Substitutions in an antibody Fv against endoribonuclease YbeY

The target is bacterial endoribonuclease YbeY: MKLVIQNVSGQRLPGKTSAILNKIFNKFFSKKLKEITVRFVSDRQMIELNGQFKNKKYSTDVLAFDSGDIAVCIDAAKRQCRELKHSLRRELLHLAVHGLLHIEGMSDDTEKKRELMNIKTEKLLDASASR

The starting binder, with its heavy chain (HC) and light chain (LC) each numbered sequentially: VH: QVQLTESGPGLVAPSQSLSITCTVSGFSLTDYGVHWVRQPPGKGLEWLVVIRGAGIIGYNSALKSRLSISKDNSKSQVFLKMNSLQTDDTAMYYCARDPFEDYWGQGTTLTVSS VL: DIELTQSPATLSVTPGDSVSLSCRASQSVNKNLHWYQQKSHESPRLLIKYATSLESGIPSRFSGSGSGTDFTLSINSVETEDFGMYFCQQLGLRSATFGGGTKLEIK

Modelled complex:
Amino acid sequence: MKLVIQNVSGQRLPGKTSAILNKIFNKFFSKKLKEITVRFVSDRQMIELNGQFKNKKYSTDVLAFDSGDIAVCIDAAKRQCRELKHSLRRELLHLAVHGLLHIEGMSDDTEKKRELMNIKTEKLLDASASR
Amino acid sequence: QVQLTESGPGLVAPSQSLSITCTVSGFSLTDYGVHWVRQPPGKGLEWLVVIRGAGIIGYNSALKSRLSISKDNSKSQVFLKMNSLQTDDTAMYYCARDPFEDYWGQGTTLTVSS
Amino acid sequence: DIELTQSPATLSVTPGDSVSLSCRASQSVNKNLHWYQQKSHESPRLLIKYATSLESGIPSRFSGSGSGTDFTLSINSVETEDFGMYFCQQLGLRSATFGGGTKLEIK
């Protein structure tokens, strides 16, 4: 099992983002696929993916694919971290872990399931002793 | 104007490698990707590979061990390499824009013959 | 791997006829099924995306339907410029498959 982290957004990640995500992956997420890729993208890149695979004409914050690919939108994370009043790093990690849980088989297709996924995501972030 | 143009060697001996280039204009390779598709004479279309604007690559599983794709965004070029050519690799080779395959090049013919 | 089976292989019609072309997938592709036209000695052209969405610049006599495994391309009142090959395609994040094609020819 291998985690690949790529940033193709043209924007800098907050420091230690990749290191913390590697810790979380290695500790909690190494079972289903031979390779998991977390790719940080821009709004433009996310609009393309969301349009092509979900038939939606707008950006979103995270997409997860059965191939083991997770796309996390930095621009969406910037907007959301302001609204949620936490750091950009925390939001990016939250979205990436959310995608990992989706690949592990958890769903968020109802409000209740989405809340449960959010609770588990926050627990994993807190359990890594990172902030 | 969106344009894609393939260029390649035309004729190659069996067991050699193919290198073909797709040169694009009217769009950026950071925003859009490129597919390679081939068509043997008188036959249907066979998808080979995609490199997407976000850097995601997908290969035809039957050909994956022989294929590689790369790009140079600053030169607006996408490069296809195929190793261990055989006569049944003879085909028209197209590049086409991702997402979907909404714009196509005119194609370049590859003949694999001893 | 997903296989796409197109039928019929050849369809002979007179201009003005209405026709339907079938594409069947070996497993569900939801709505990620697209249709292309290829005229003799030309590159393929995208007609329909997402099973039903007509591409810009394509005449309204073309329409698509279906979801899951069974898909149809319909041409209402075939015109002489419509003769050629028609291919369906499944397109995933890291994979794609074309069907074998249907030849639409003049009767």

Nothing here has been measured; every structure and every outcome is a computed prediction.

Problem 1. Does changing HC alanine 54 to valine cost the binder affinity for the target?

Solution. No, predicted affinity is preserved. HC Ala54 makes a backbone hydrogen bond to target Arg39, whereas valine rests against target Gln45. The exchange seems even, and the starting design remains the incumbent, the best so far.

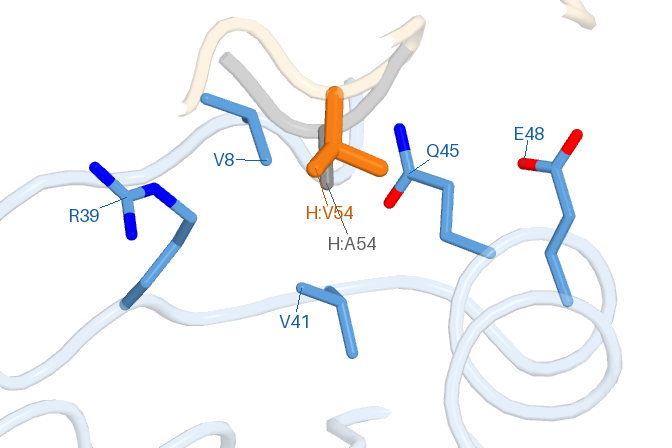
HC alanine 54 to valine near target Arg39, Gln45 and Glu48, with the old side chain gray, the new one orange and target residues blue. Dashes in these pictures mark polar contacts in a single prediction; some don't hold up in repeat predictions, and the text doesn't count them.

Problem 2. Is this binder improved by HC arginine 52 to asparagine?

Solution. It appears not; predicted binding worsens greatly. HC Arg52 hydrogen-bonds to target Gln52 and lies against Phe53. With asparagine, no reliable complex emerges, perhaps because it is too short to reach them. Arginine stays.

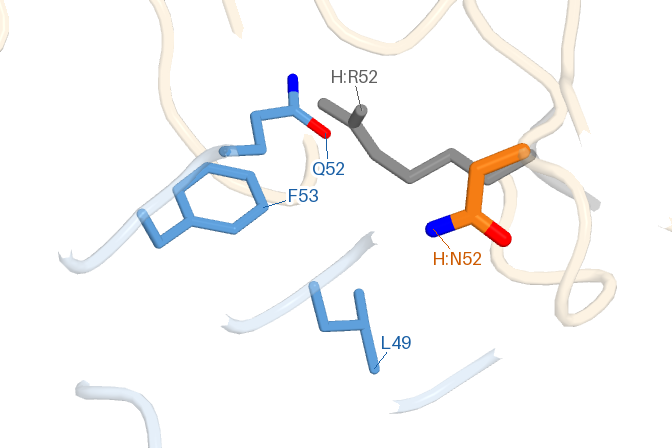
HC arginine 52 to asparagine, with target Leu49, Gln52 and Phe53.

Problem 3. If HC threonine 30 to asparagine went into the binder, would the complex be more or less stable?

Solution. About equally stable, as modelled. Both small polar residues only graze target Gln45, so little seems at stake. The incumbent stands.

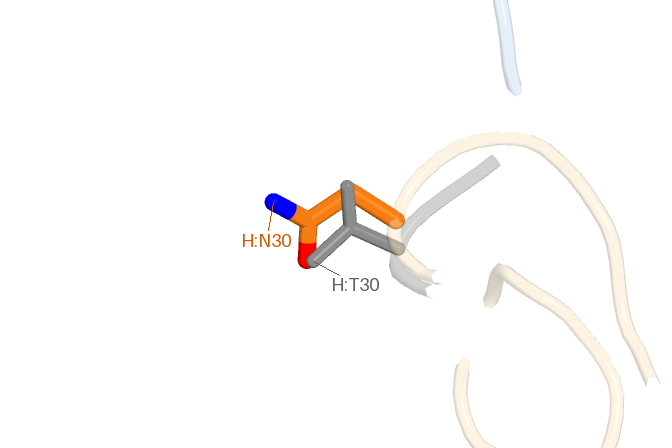
HC threonine 30 to asparagine, with no target residue close enough to draw.

Problem 4. If we swap HC arginine 52 to tryptophan, does the binder hold onto the target any differently?

Solution. Yes, it is predicted to hold on better. Arginine's hydrogen bond to target Gln52 goes, but tryptophan lies against Glu48, Leu49, Gln52 and Phe53, and neighboring HC Gly53 gains a backbone hydrogen bond to Glu48. A broad ring plausibly covers this face of the target's helix better than a slender, charged chain. This variant becomes the incumbent.

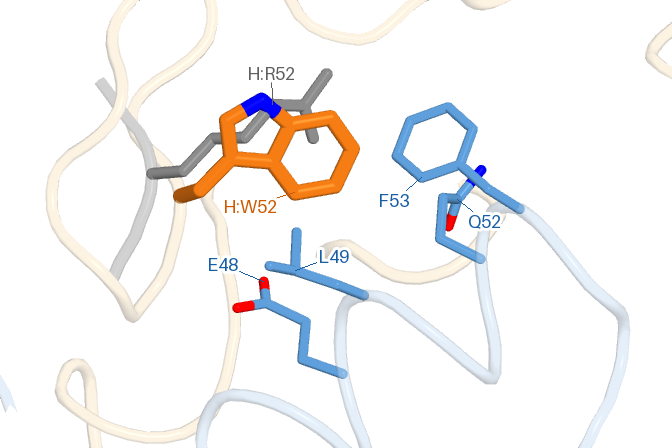
HC arginine 52 to tryptophan, with target Glu48, Leu49, Gln52 and Phe53.

Problem 5. Does the HC glycine 53 to serine variant lose affinity?

Solution. Yes, a great deal of predicted affinity is lost. HC Gly53 bonds through its backbone to target Glu48, and with serine the binder finds no dependable placement. This CDR-H2 position may lack room for a side chain, or need a backbone shape that glycine adopts most easily. Glycine stays.

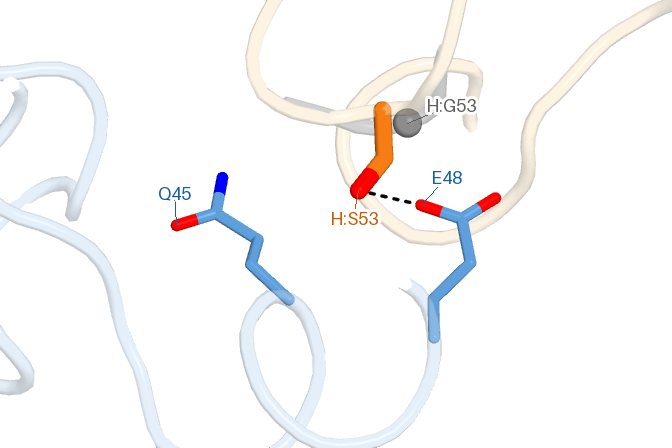
HC glycine 53 to serine, with target Gln45 and Glu48.

Problem 6. Does HC tryptophan 52 to leucine improve the binder?

Solution. It appears not; computed binding is far worse. Tryptophan's spread across target Glu48, Leu49, Gln52 and Phe53 gives way to an uncertain complex. Leucine is hydrophobic but short, which suggests that reach matters more than greasiness alone. Tryptophan stays.

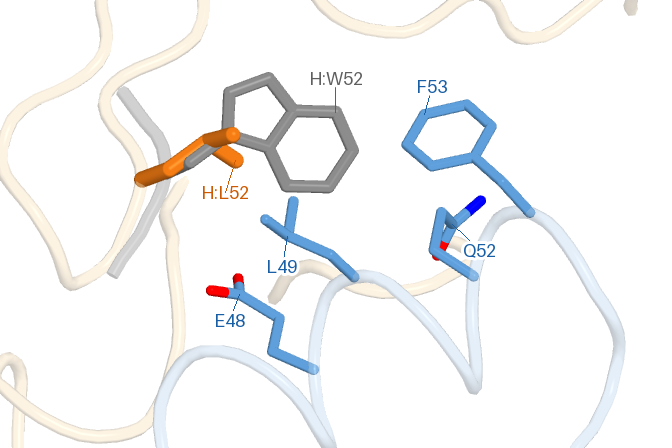
HC tryptophan 52 to leucine, laid onto the earlier design's pose, with target Glu48, Leu49, Gln52 and Phe53.

Problem 7. With LC leucine 91 to glutamine and LC arginine 94 to histidine, would the complex be more or less stable?

Solution. Much less stable, in the prediction, and the binder shifts on the target. LC Leu91 rests on target Gln52, while the glutamine hydrogen-bonds to Gln6 instead. LC Arg94, though near the like charge of target Arg39, forms a salt bridge with Asp69; histidine, shorter and mostly neutral, merely brushes Glu48, Leu49 and Gln52. HC Ile56 gains target Phe65, but HC Trp52 leaves Gln52 and Phe53, and HC Ala54 leaves Gln45. Neither substitution can be blamed alone, and neither is kept.

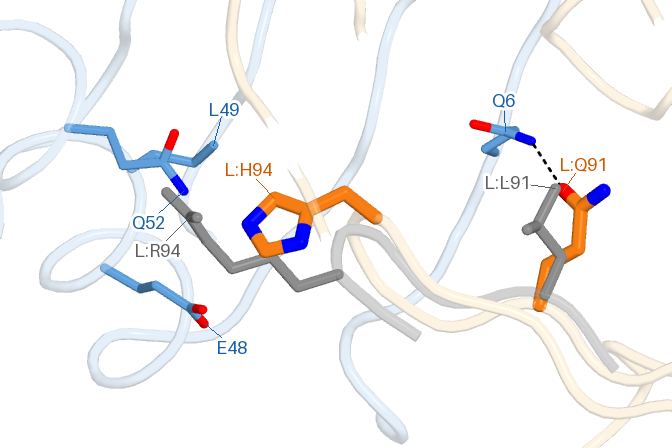
LC arginine 94 to histidine and leucine 91 to glutamine, with the old binder laid onto the new pose, beside target Gln6, Glu48, Leu49 and Gln52.

Problem 8. If we swap in HC alanine 54 to valine and HC phenylalanine 100 to tyrosine, does the binder's hold change?

Solution. Yes, the modelled hold is better. Valine keeps alanine's contact with target Gln45 and adds a backbone hydrogen bond to Glu48. Tyrosine keeps phenylalanine's packing on target Gly51 and Gln52 and its backbone bond to Gln52, and also reaches Asn55 and Lys57, a polar loop that plausibly suits a hydroxyl-tipped ring. HC Glu101 gains a salt bridge with target Lys57 and LC Arg94 meets Ser67, though HC Trp52 loses Leu49. Valine alone did little in trial 1, but that was before HC Trp52, so the credit stays with the pair. Both enter the incumbent.

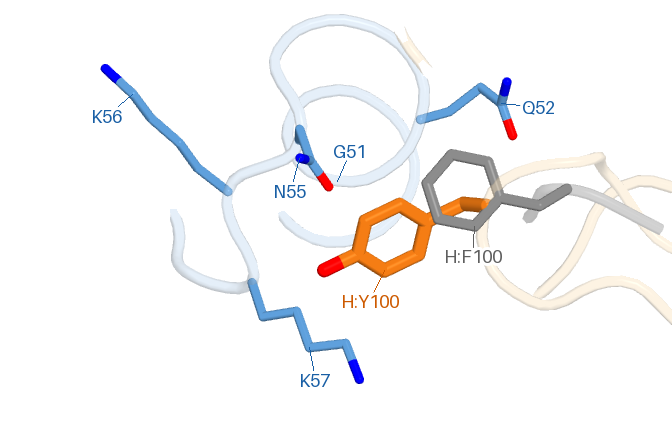
HC phenylalanine 100 to tyrosine, with target Gly51, Gln52, Asn55 and Lys57.

Problem 9. Does the variant with HC tyrosine 100 to tryptophan and LC arginine 94 to tyrosine lose affinity?

Solution. Yes, the predicted loss is large. Tryptophan retains only packing on target Gln52, giving up the backbone bond and Gly51, Asn55 and Lys57. LC Tyr94 lies on target Phe65 and Ser67 and hydrogen-bonds to Ser67 and Asp69, but cannot form arginine's salt bridge. HC Thr30, Tyr32 and Val54 pick up contacts, while HC Ile56 leaves target Arg39 and LC Tyr50 stops packing on Gln52 and Phe53. The gains evidently fall short, though we cannot divide the damage between the substitutions. Both are dropped.

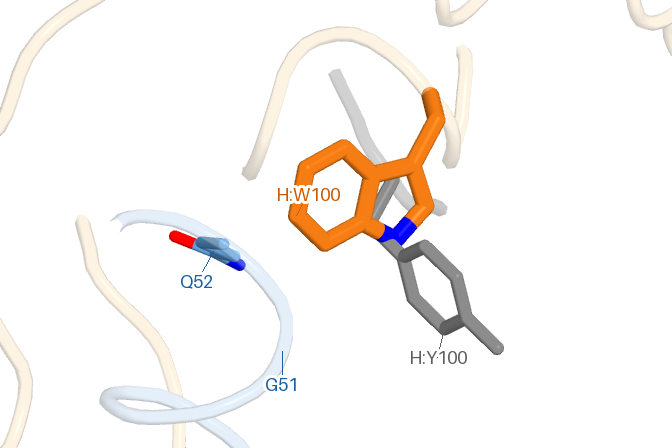
HC tyrosine 100 to tryptophan, with the old binder laid onto the new pose, beside target Gly51 and Gln52.

Problem 10. Is the binder improved by LC tyrosine 50 to asparagine together with LC leucine 93 to phenylalanine?

Solution. It appears not; predicted binding falls sharply, with no trustworthy pose. LC Tyr50 hydrogen-bonds to the backbone of target Gly51 and Gln52 and lies along Gln52, Phe53 and Asn55. LC Leu93 nestles against target Phe53, Phe65 and Asp69. Asparagine may be too short, phenylalanine too bulky, or both. The incumbent stands.

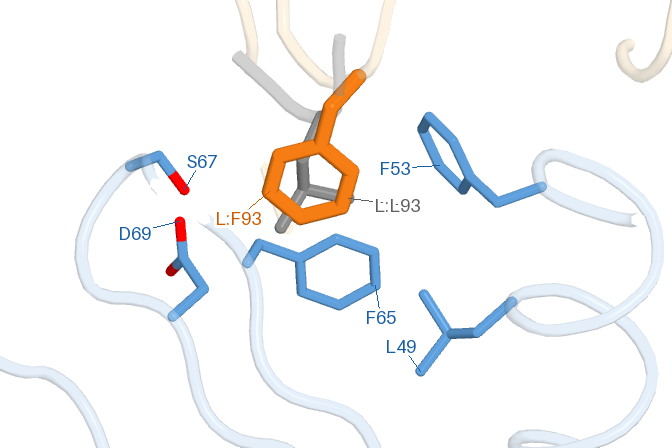
LC leucine 93 to phenylalanine, with target Phe53, Phe65 and Asp69.

Problem 11. Would LC lysine 49 to proline and LC leucine 91 to threonine make the complex more or less stable?

Solution. Less stable, as computed. Framework residue LC Lys49 only skims target Asn55, and proline makes no lasting contact. LC Leu91 packs against target Gln52, while the smaller threonine just grazes Phe53. HC Tyr100 loses its backbone bond to target Gln52, and LC Tyr50 loses Phe53. Proline may distort the backbone beside LC Tyr50, or threonine may leave a gap; the trial cannot say which. Neither is kept.

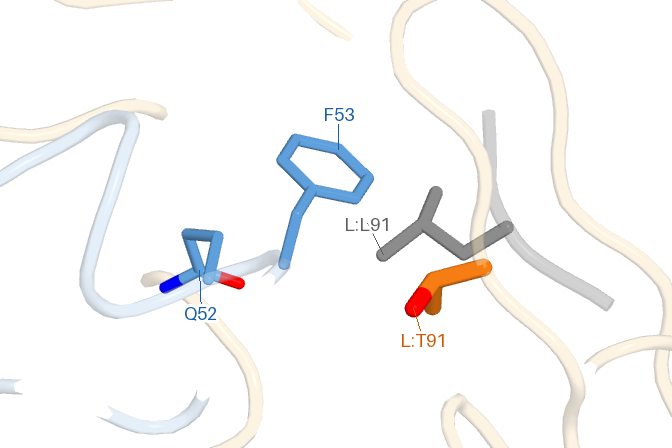
LC leucine 91 to threonine, with target Gln52 and Phe53.

Problem 12. If we swap LC asparagine 32 to leucine, does the binder hold on any differently?

Solution. Not really; the predicted hold is much as before. Asparagine hardly reaches target Phe53 and leucine settles against it, but LC Tyr50 loses its contact with the same ring. One contact seems simply to replace another, and asparagine stays.

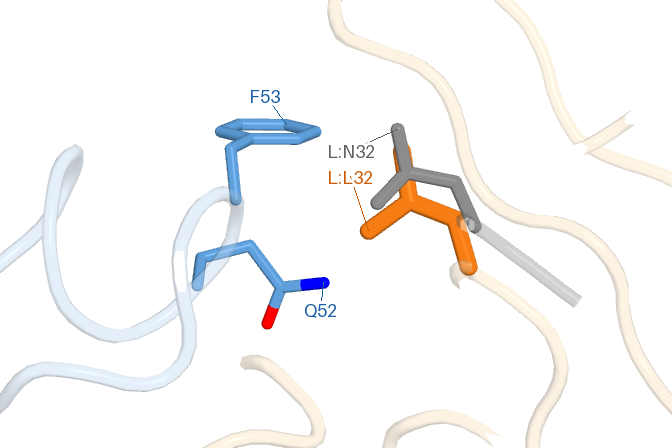
LC asparagine 32 to leucine, with target Gln52 and Phe53.

Problem 13. Does the binder lose affinity with HC tryptophan 52 to phenylalanine and HC isoleucine 56 to methionine?

Solution. Yes, predicted affinity drops steeply, and no convincing complex forms. In the incumbent, HC Trp52 covers target Glu48, Gln52 and Phe53, and HC Ile56 leans on Arg39. A smaller ring faring poorly would fit trials 2 and 6, but the more flexible methionine could also be responsible. Both are dropped.

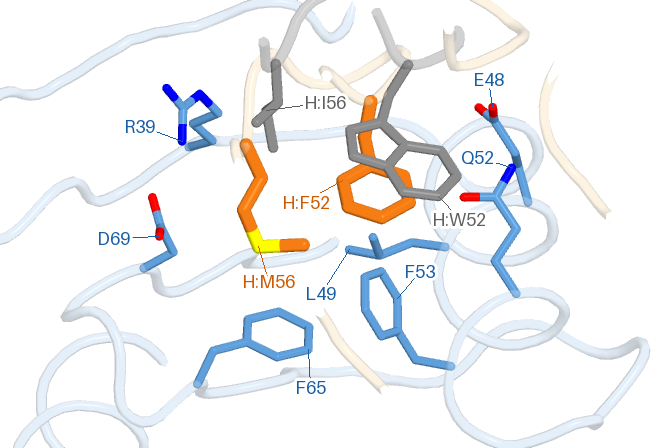
HC tryptophan 52 to phenylalanine and isoleucine 56 to methionine, with target Arg39, Glu48, Gln52 and Phe53.

Problem 14. Is this binder improved by HC glycine 53 to glutamate?

Solution. It appears not; modelled binding is far worse, and the pose becomes uncertain. Glycine's backbone bonds to target Glu48, so glutamate would bring like charges together. Yet neutral serine fared badly too, making crowding or backbone shape the likelier common cause. Glycine stays.

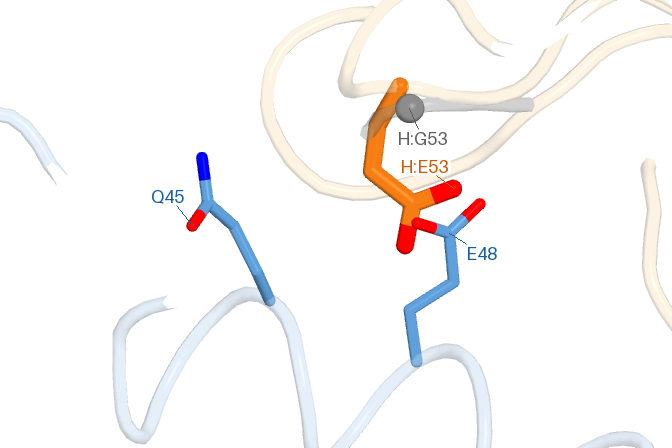
HC glycine 53 to glutamate, laid onto the earlier design's pose, with target Gln45 and Glu48.

Problem 15. If HC tyrosine 100 to lysine went in, would the complex be more or less stable?

Solution. Less stable, by prediction. Lysine packs against target Gln52 and hydrogen-bonds to it, backbone included, but loses tyrosine's contacts with Gly51, Asn55 and Lys57. The salt bridge from HC Glu101 to target Lys57 also goes, as does packing by LC Tyr50 on Phe53 and LC Leu91 on Gln52. A flexible positive chain is probably a poor replacement for a ring beside a lysine-rich loop. Tyrosine stays.

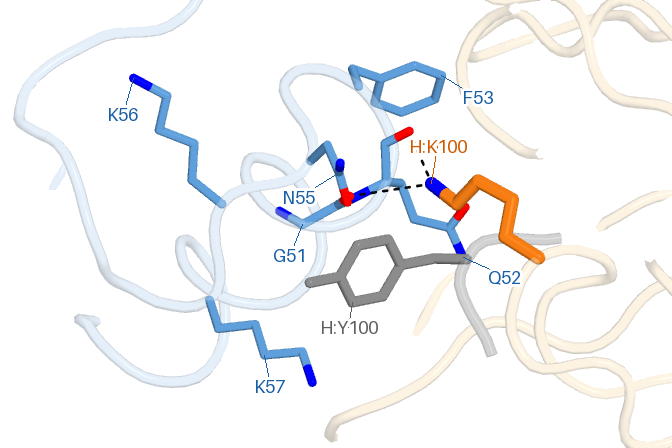
HC tyrosine 100 to lysine, with target Gly51, Gln52, Asn55 and Lys57.

Problem 16. If we swap HC valine 54 to leucine, does the binder hold on any differently?

Solution. Yes, it is expected to lose some hold. Leucine keeps valine's contact with target Gln45 and backbone bond to Glu48, and adds Leu49. Farther off, LC Tyr50 gains target Lys54, while HC Glu101 loses its salt bridge to Lys57. The local contacts do not explain the decline, though the extra bulk may nudge the whole binder. Valine stays.

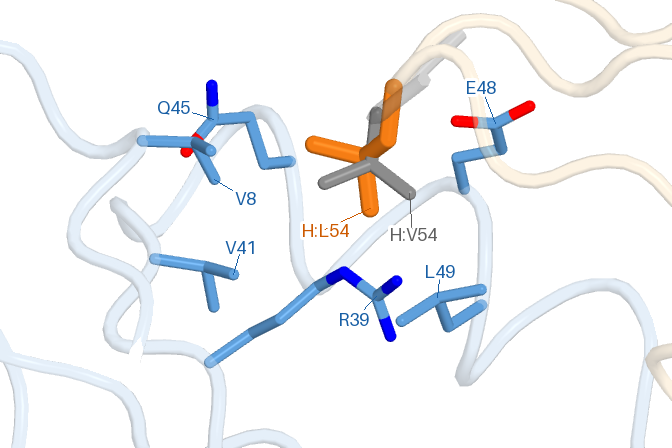
HC valine 54 to leucine, with target Gln45, Glu48 and Leu49.

Problem 17. Does the HC aspartate 98 to methionine variant lose affinity?

Solution. No, it gains predicted affinity. Aspartate scarcely meets target Gln52, whereas methionine makes a backbone hydrogen bond to it. HC Thr30 gains a backbone bond to target Gln45, HC Tyr32 meets Glu48 and HC Val54 meets Val8. In exchange, HC Trp52 and Gly53 lose target Glu48, and LC Tyr50 loses its bond to Gly51. A backbone bond does not require methionine, so the benefit may come from removing a negative charge, which in the starting design lies close to target Glu48. The substitution is kept.

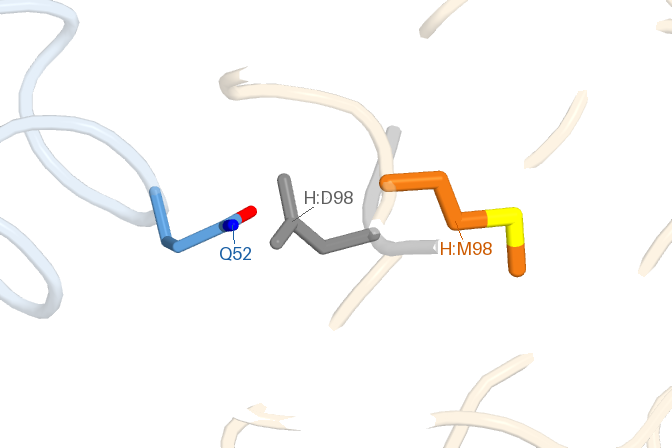
HC aspartate 98 to methionine, with target Gln52.

The best design overall carries HC Trp52, Val54, Met98 and Tyr100 with an unchanged LC. It is predicted to bind far better than the starting design, through a confidently modelled interface.

Its sequence is: VH: QVQLTESGPGLVAPSQSLSITCTVSGFSLTDYGVHWVRQPPGKGLEWLVVIWGVGIIGYNSALKSRLSISKDNSKSQVFLKMNSLQTDDTAMYYCARMPYEDYWGQGTTLTVSS VL: DIELTQSPATLSVTPGDSVSLSCRASQSVNKNLHWYQQKSHESPRLLIKYATSLESGIPSRFSGSGSGTDFTLSINSVETEDFGMYFCQQLGLRSATFGGGTKLEIK

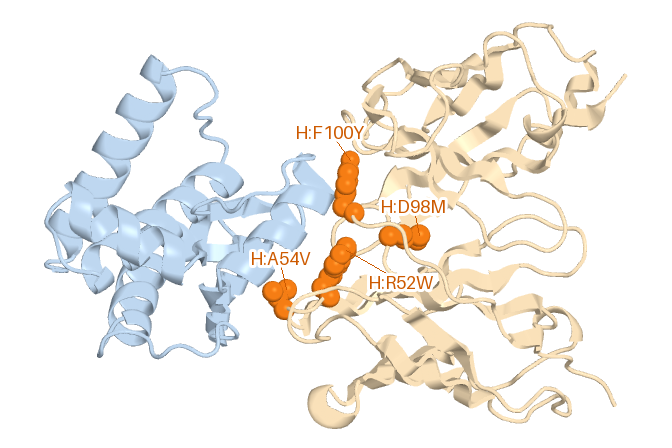
The final complex, with the target pale blue, the binder pale orange and the side chains that differ from the start as orange spheres.

The predictions favor a binder that embraces the target's helix from Arg44 to Lys54, above all at Gln52 and Phe53. They favor a large ring, tryptophan, at HC 52, glycine at HC 53, and a compact residue such as valine at HC 54, against target Val8, Arg39, Val41 and Gln45. In CDR-H3 they favor neutral methionine over aspartate at HC 98, and tyrosine at HC 100, reaching target Gly51, Gln52 and Lys57.

Around this core, the modelled interface keeps salt bridges from HC Asp31 to target Arg44 and from LC Arg94 to Asp69. LC Leu91 and Leu93 supply nonpolar packing on target Phe53, LC Tyr50 lies on Lys54 and Asn55, and HC Ile56 rests on Arg39. HC Asp31 is never varied and the others change only in pairs, so their individual worth is less certain.

The predictions disfavor shorter side chains at HC 52, serine or glutamate at HC 53, leucine at HC 54 and lysine at HC 100. They also caution against adding a local contact at the expense of those the rest of the binder already makes.